A binder for this site on bacterial D,D-heptose 1,7-bisphosphate phosphatase must hold a surface made entirely of loops, where greasy side chains lie among charged groups and exposed backbone. Covering the former without stranding the latter from hydrogen-bonding partners is the chemical problem. Every structure and binding outcome described here is computed, not measured.

Target sequence: MGVLSGQPGLFLDRDGVINHYLVDSVRSLDQFSYYPFTAEAMKTLGQLGWPLVVVTNQSAIGRGWTQQAQVEQIHQQLCQDALSWGAPIASVEYCPHLPDAGCRCRKPGPEMFERAALAHDIDLGRSVMIGDSPCDIEAANGLGMIGIRVATGRGLVPLAAGLAAAAEVADLREASDWIMNHGGLK

Starting 70-residue minibinder: MTQEELYREAMRALKENELSDVESVADHYDLNDDEREEFEEASADADPGDEDFLEALVVALTKILDRRQQ

Folding the sequences together gives this model.
């Protein structure tokens, strides 16, 4: 149904893309900090008119390092801020599981993207994923999305053989410029 | 330096200097005995040569370097 029924969507990782990365996870609002470029980049991306969806692995929940309520508090703040920047977030999808839980939601698994696509009438084949981690690019490749890799966060971790980003850029601001310069990726 | 900056700098340094095992990294950063023990324990669960191993080294190193800044 993708070709005939859906609009393009923009999928964004959270940590290392929107906000600063911490090696032991961002666990609460007091650890949640935007990059200096985040507001401007999000405003630019908001001009696309596409649903913006955050997709994030939050294994700190499964590890017992934080609670779902703390993570949802961060996401409420993020949604309020994104709205104020002119880049309303259509939804936030997160996976709370341990990395080895065998779930379908943890990236590069497809479930978070599929749920958002259904909810927002998104055609994944016309969509873009911006991420810092190899799993973001792997998800994009596996779902037929355009993958853009940023160098912030875990962006220097090597990609596995056979994975390819459409672009590798310094940060979310450069990713936003790339997307706008490519005509909304028709 | 932020923790992310330490992480990224360590990842770059390990790659540029071709540091791929516990001893070479520990020697490069002149880790003391306590730091070496912590580093060895944190990286023990990954096989050398795997991408998981490189990142495990960098995560452990980042924590050590972050503490050195205090």

The target presents His20 to Asp24, Tyr35, and a stretch from Ala151 to Pro158. Binder helix 1 runs across them, with Gln3 at target Leu22 and Val23, Glu4 and Tyr7 near target Tyr21, and Arg8, Met11, Arg12 and Lys15 along the other stretch. On helix 4, Leu54 meets target Pro158, while Val59, Thr62 and Lys63 gather around target Val23. Binder Glu55 and Lys63 form salt bridges with target Arg154 and Asp24, respectively. All replacements are in the binder, and each variant is built from and compared with the best design so far.

Glu4Asp + Tyr7Phe + Asp52Glu is predicted to bind more tightly than the start. The shorter Asp4 keeps hydrogen bonds to target Tyr35 and the Tyr21 backbone, giving up Gly153 and gaining a bond to His20. Phe7 stays against target Tyr21 and Arg154 and trades Val23 for Val157. Position 52 has no lasting contact in either form, and binder Arg8 and Lys15 lose their bonds to the target backbone. A better-placed carboxylate or a less polar ring could explain the gain, but their effects cannot be separated. All three replacements are carried forward.

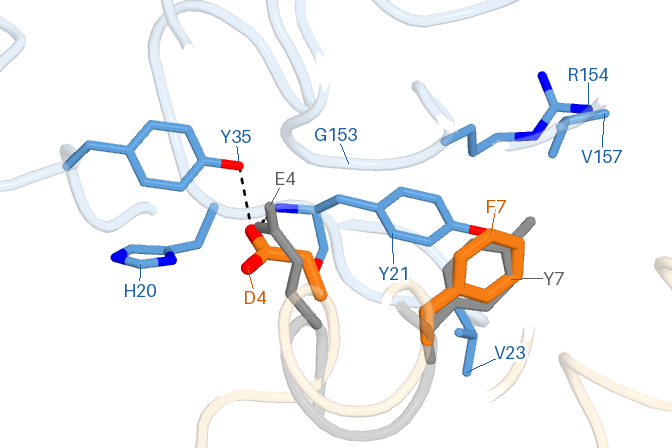
Glu4Asp + Tyr7Phe near target His20, Tyr21, Tyr35 and Val157, with old side chains gray, new ones orange and target residues blue. These views use one predicted model apiece and draw its polar contacts as dashes; the text counts only contacts that most of the models share.

For Asp4Glu + Arg8Trp + Arg12Lys, the predicted effect is strongly negative. Glu4 retains the aspartate's hydrogen bonds and reaches the backbone of target Gly153. Trp8 also bonds to that backbone and adds Thr152 to its Leu156 contact, while Lys12 rests on target Leu156 as arginine did. The interface looks richer, so the contacts do not explain the loss. The variant is dropped.

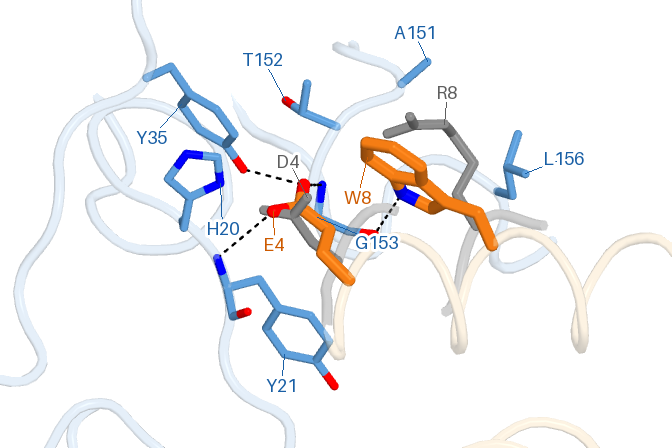
Asp4Glu + Arg8Trp with target His20, Tyr35, Thr152, Gly153 and Leu156.

Gln3Tyr + Glu55Lys + Lys63Glu is computed to be highly unfavorable, and no reliable binding arrangement emerges. Both helix 4 salt bridges become pairings of like charges, lysine facing target Arg154 and glutamate facing target Asp24. Repulsion is a plausible cause, although removing the glutamine that bonds to the target's Val23 backbone may also contribute.

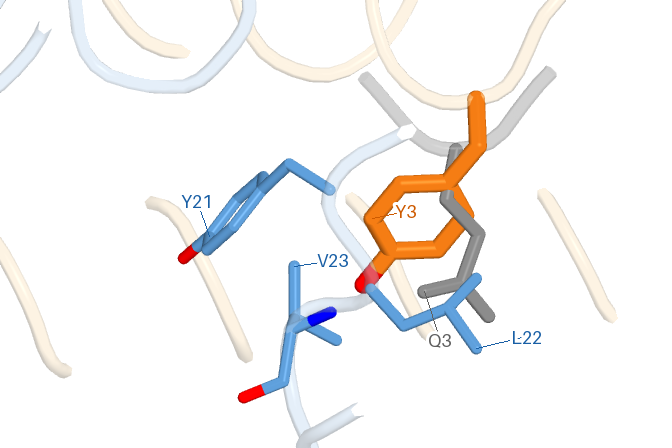
Gln3Tyr, overlaid on the earlier design's pose, with target Tyr21, Leu22 and Val23.

Arg8His + Glu55Pro + Thr62Tyr is predicted to bind much more weakly, with its position on the target uncertain. Proline removes the charge paired with target Arg154 and, lacking a backbone NH, may distort helix 4. Histidine is shorter than the arginine lying on target Leu156, and tyrosine is far bulkier than the threonine beside target Val23.

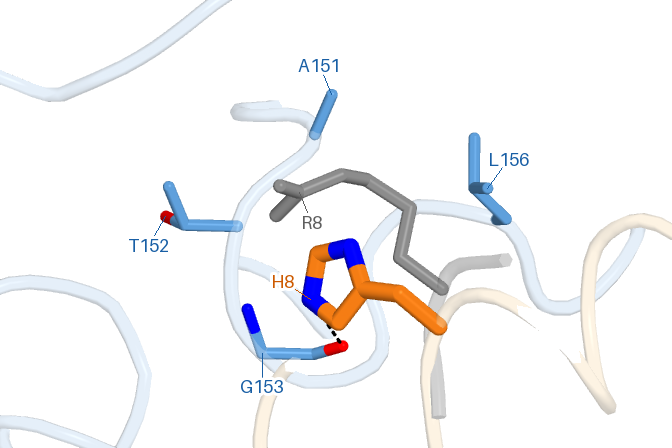
Arg8His beside target Ala151, Thr152, Gly153 and Leu156.

With Lys15Leu + Ser20Asp + Glu51Pro, the predicted effect is positive. Lys15 had no persistent partner, whereas Leu15 on helix 1 settles against target Pro158. In a binder loop, Pro51 gives up the glutamate's contact with that same proline, and loop position 20 stays off the target. Binder Val59 draws away from target Val23. Leucine probably suits the nonpolar ring of Pro158, although changes in the loops could also help. This becomes the best design so far, and all three replacements are retained.

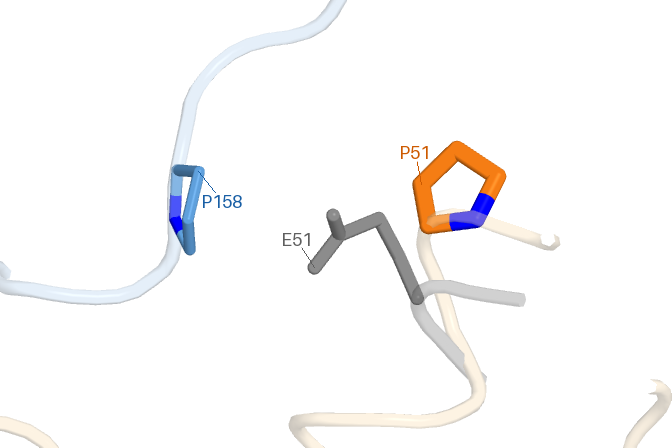
Glu51Pro and target Pro158.

Arg8Ile + Glu18Gly + Leu54Pro is predicted to bind far more weakly and cannot be placed with confidence. Arg8 lay on target Leu156 and Leu54 on target Pro158, while loop residue Glu18 had no regular contact. Proline in helix 4 and a flexible glycine may unsettle the fold, and branched isoleucine may fit differently from arginine's long chain.

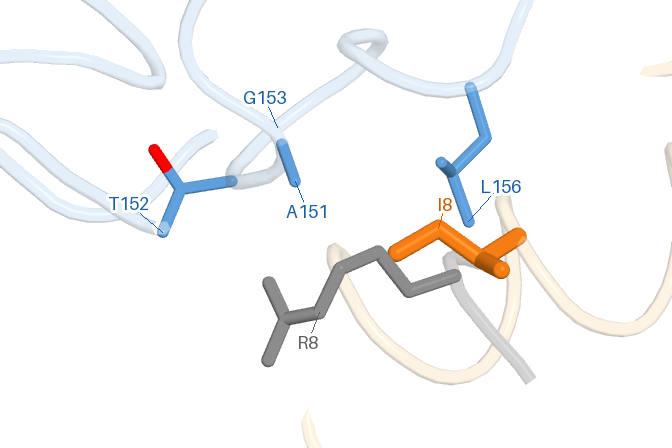
Arg8Ile with target Ala151 to Gly153 and Leu156.

The computed effect of Asp4Asn + Glu55Gln + Val59Ile is very unfavorable, leaving no well-defined complex. Two acids become amides of similar size, one bonded to target His20, Tyr21 and Tyr35, the other paired with target Arg154. Since Val59 only grazed the target, the result suggests that charge matters at one or both acidic positions.

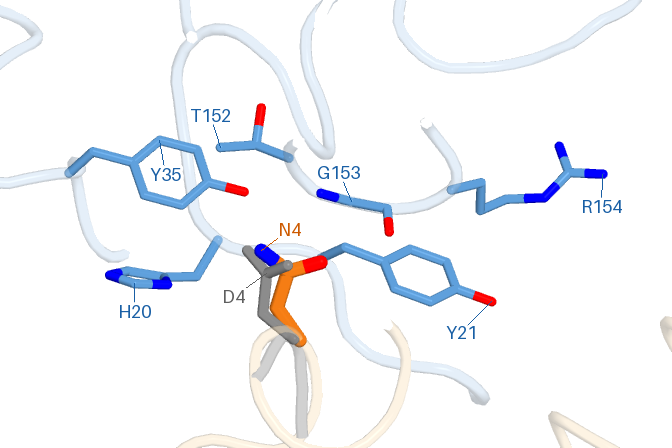
Asp4Asn, superimposed on the earlier design's pose, near target His20, Tyr21 and Tyr35.

Gln3Ser + Asp4Tyr + Met11Leu has a large negative predicted effect, and its binding mode is unresolved. Serine may be too short to reach the target's Val23 backbone, and tyrosine puts a large ring where a compact carboxylate accepted hydrogen bonds. Leucine stays hydrophobic but is less pliable than the methionine covering target Leu156 and Val157.

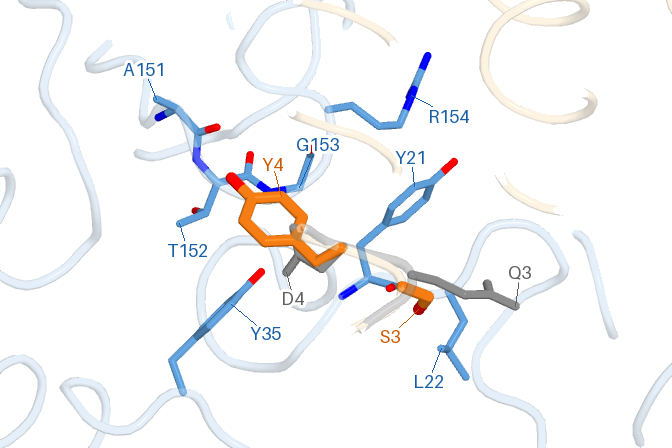
Asp4Tyr + Gln3Ser, laid over the earlier design's pose, with target Tyr21, Leu22 and Tyr35.

For Gln3Trp + Phe7Tyr + Met11Tyr, binding is predicted to be much weaker, again without a trustworthy placement. Tyr7 was accommodated in the starting design, so its hydroxyl alone seems an incomplete explanation. The new rings may crowd target Leu22 at position 3, or target Leu156 and Val157 at position 11.

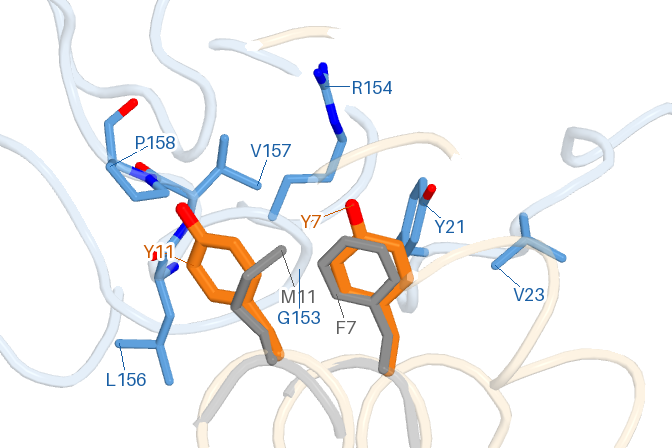
Phe7Tyr + Met11Tyr, overlaid on the earlier design's pose, among target Tyr21, Arg154, Leu156 and Val157.

Phe7Leu + Arg12Lys + Leu54Glu is computed to be strongly unfavorable, though it still docks. Leu7 keeps target Tyr21 and Arg154 but no longer reaches Val157. Lys12 remains on target Leu156, Glu54 sets a charged side chain against target Pro158, and binder Pro51 picks up target Ala160. Poorer nonpolar coverage of Val157 and Pro158 is a reasonable inference, but Lys12, shared with an earlier weakened variant, cannot be excluded.

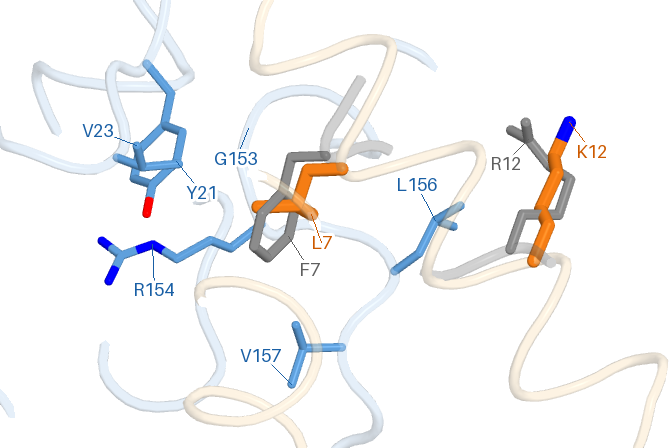
Phe7Leu + Arg12Lys with target Tyr21, Arg154, Leu156 and Val157.

Gln3Glu + Phe7Thr + Leu54Lys is predicted to bind much more weakly, and its orientation is in doubt. Threonine probably leaves a gap where phenylalanine spanned target Tyr21, Arg154 and Val157. Glutamate lacks the hydrogen-bond donor that glutamine offers near target Val23, and lysine again brings charge to the nonpolar target Pro158.

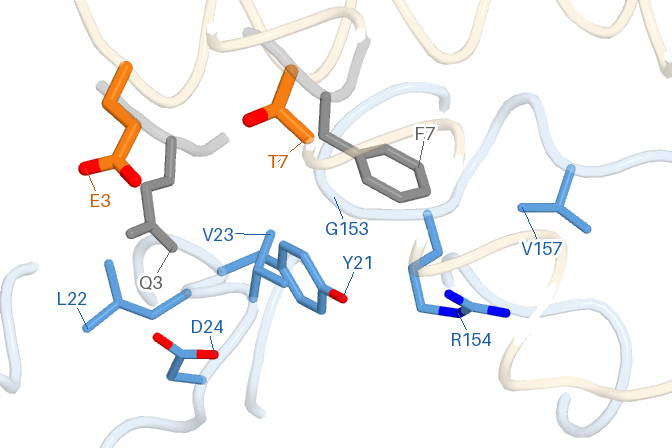
Phe7Thr + Gln3Glu near target Tyr21, Leu22, Val23, Arg154 and Val157.

The predicted effect of Asp4His + Arg12Ile + Glu55Asp is sharply negative, with no dependable model of the complex. Histidine replaces the carboxylate serving target His20, Tyr21 and Tyr35, and isoleucine shortens the side chain over target Leu156. Asp55 preserves the charge facing target Arg154 but has less reach. Any of these could contribute.

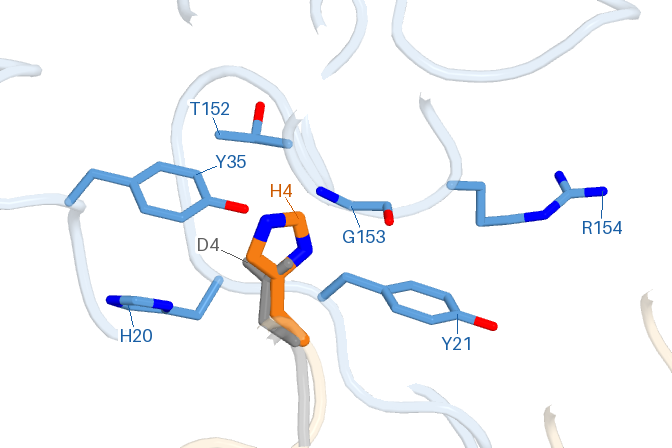
Asp4His, superimposed on the earlier design's pose, with target His20, Tyr21 and Tyr35.

Arg12Trp + Glu55Asp + Lys63Asn is predicted to bind far more weakly while remaining seated on the target. Trp12 still covers target Leu156, and Asp55 keeps the Arg154 salt bridge but loses Val157. Asn63 forfeits the bridge to target Asp24 and only brushes Val23. Binder Leu54 leaves target Pro158, while binder Thr2 and Val59 gain target His20 and Val23, respectively. The shorter side chains may anchor helix 4 less well, even with one bridge intact.

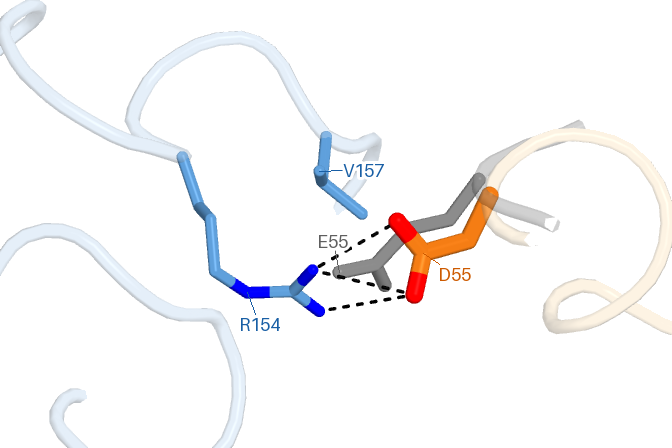
Glu55Asp beside target Arg154 and Val157.

Asp4Arg + Arg8Lys + Lys63Arg is computed to be very unfavorable and finds no convincing fit. Positions 8 and 63, which met target Leu156 and Asp24, keep their positive charge. The likeliest cause is therefore position 4, where a long cation replaces a short hydrogen-bond acceptor, although it is not tested alone.

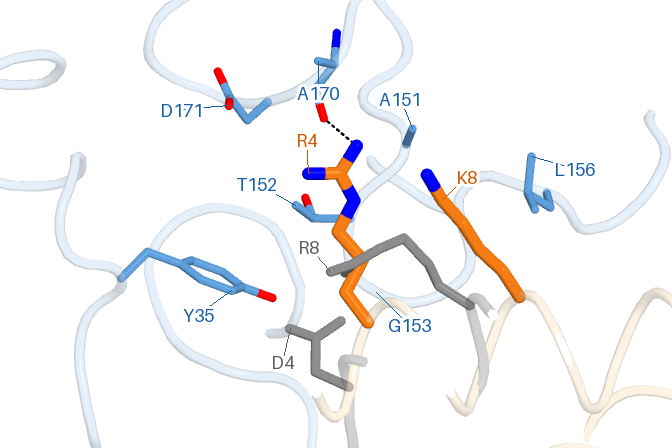
Asp4Arg + Arg8Lys with target Tyr35, Thr152, Gly153 and Leu156.

Asp4Pro + Phe7Trp + Leu15Phe has a strongly negative predicted effect, and where it would sit is unclear. Proline cannot reproduce the aspartate's hydrogen bonds. The larger rings may also overfill the space between target Tyr21 and Val157 at position 7, and beside target Pro158 at position 15.

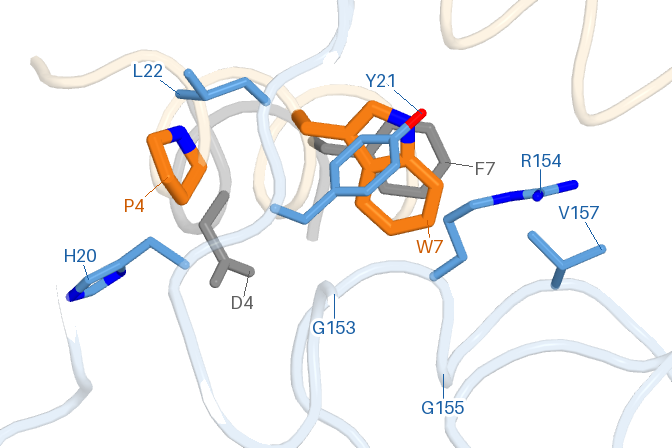
Phe7Trp + Asp4Pro near target His20, Tyr21, Arg154 and Val157.

The best design overall carries Glu4Asp + Tyr7Phe + Lys15Leu + Ser20Asp + Glu51Pro + Asp52Glu. It is predicted to bind more tightly than the start, through a confidently modelled interface.

Final sequence: MTQDELFREAMRALLENELDDVESVADHYDLNDDEREEFEEASADADPGDPEFLEALVVALTKILDRRQQ

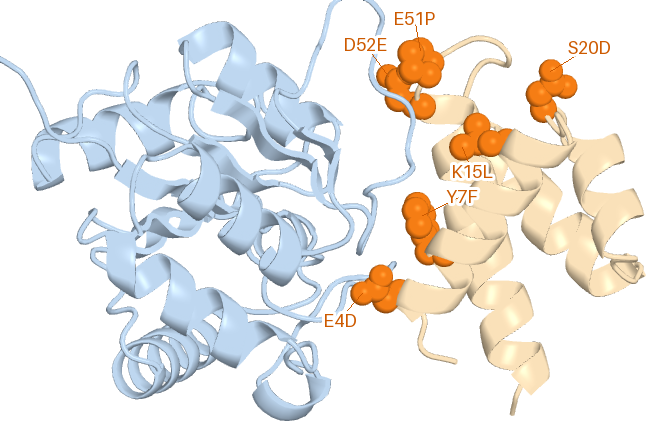
The final complex, with the target pale blue, the binder pale orange and side chains that differ from the start as orange spheres.

Because replacements were made in groups, preferences at single positions remain inferences. On helix 1, the predictions favor a short acid at position 4 for target His20, Tyr35 and the Tyr21 backbone, and phenylalanine at 7 against target Tyr21, Arg154 and Val157. Gln3 supplies a hydrogen bond to the target's Val23 backbone, while the long, flexible Arg8, Met11 and Arg12 cover target Leu156. Leucines at binder positions 15 and 54 suit target Pro158. On helix 4, the models favor glutamate at 55 for target Arg154, lysine at 63 for target Asp24, and a compact Thr62 beside target Val23. They disfavor variants that neutralize or reverse these charges, add bulky rings, shrink position 7, put charge at 54, or introduce proline into the contacting helices.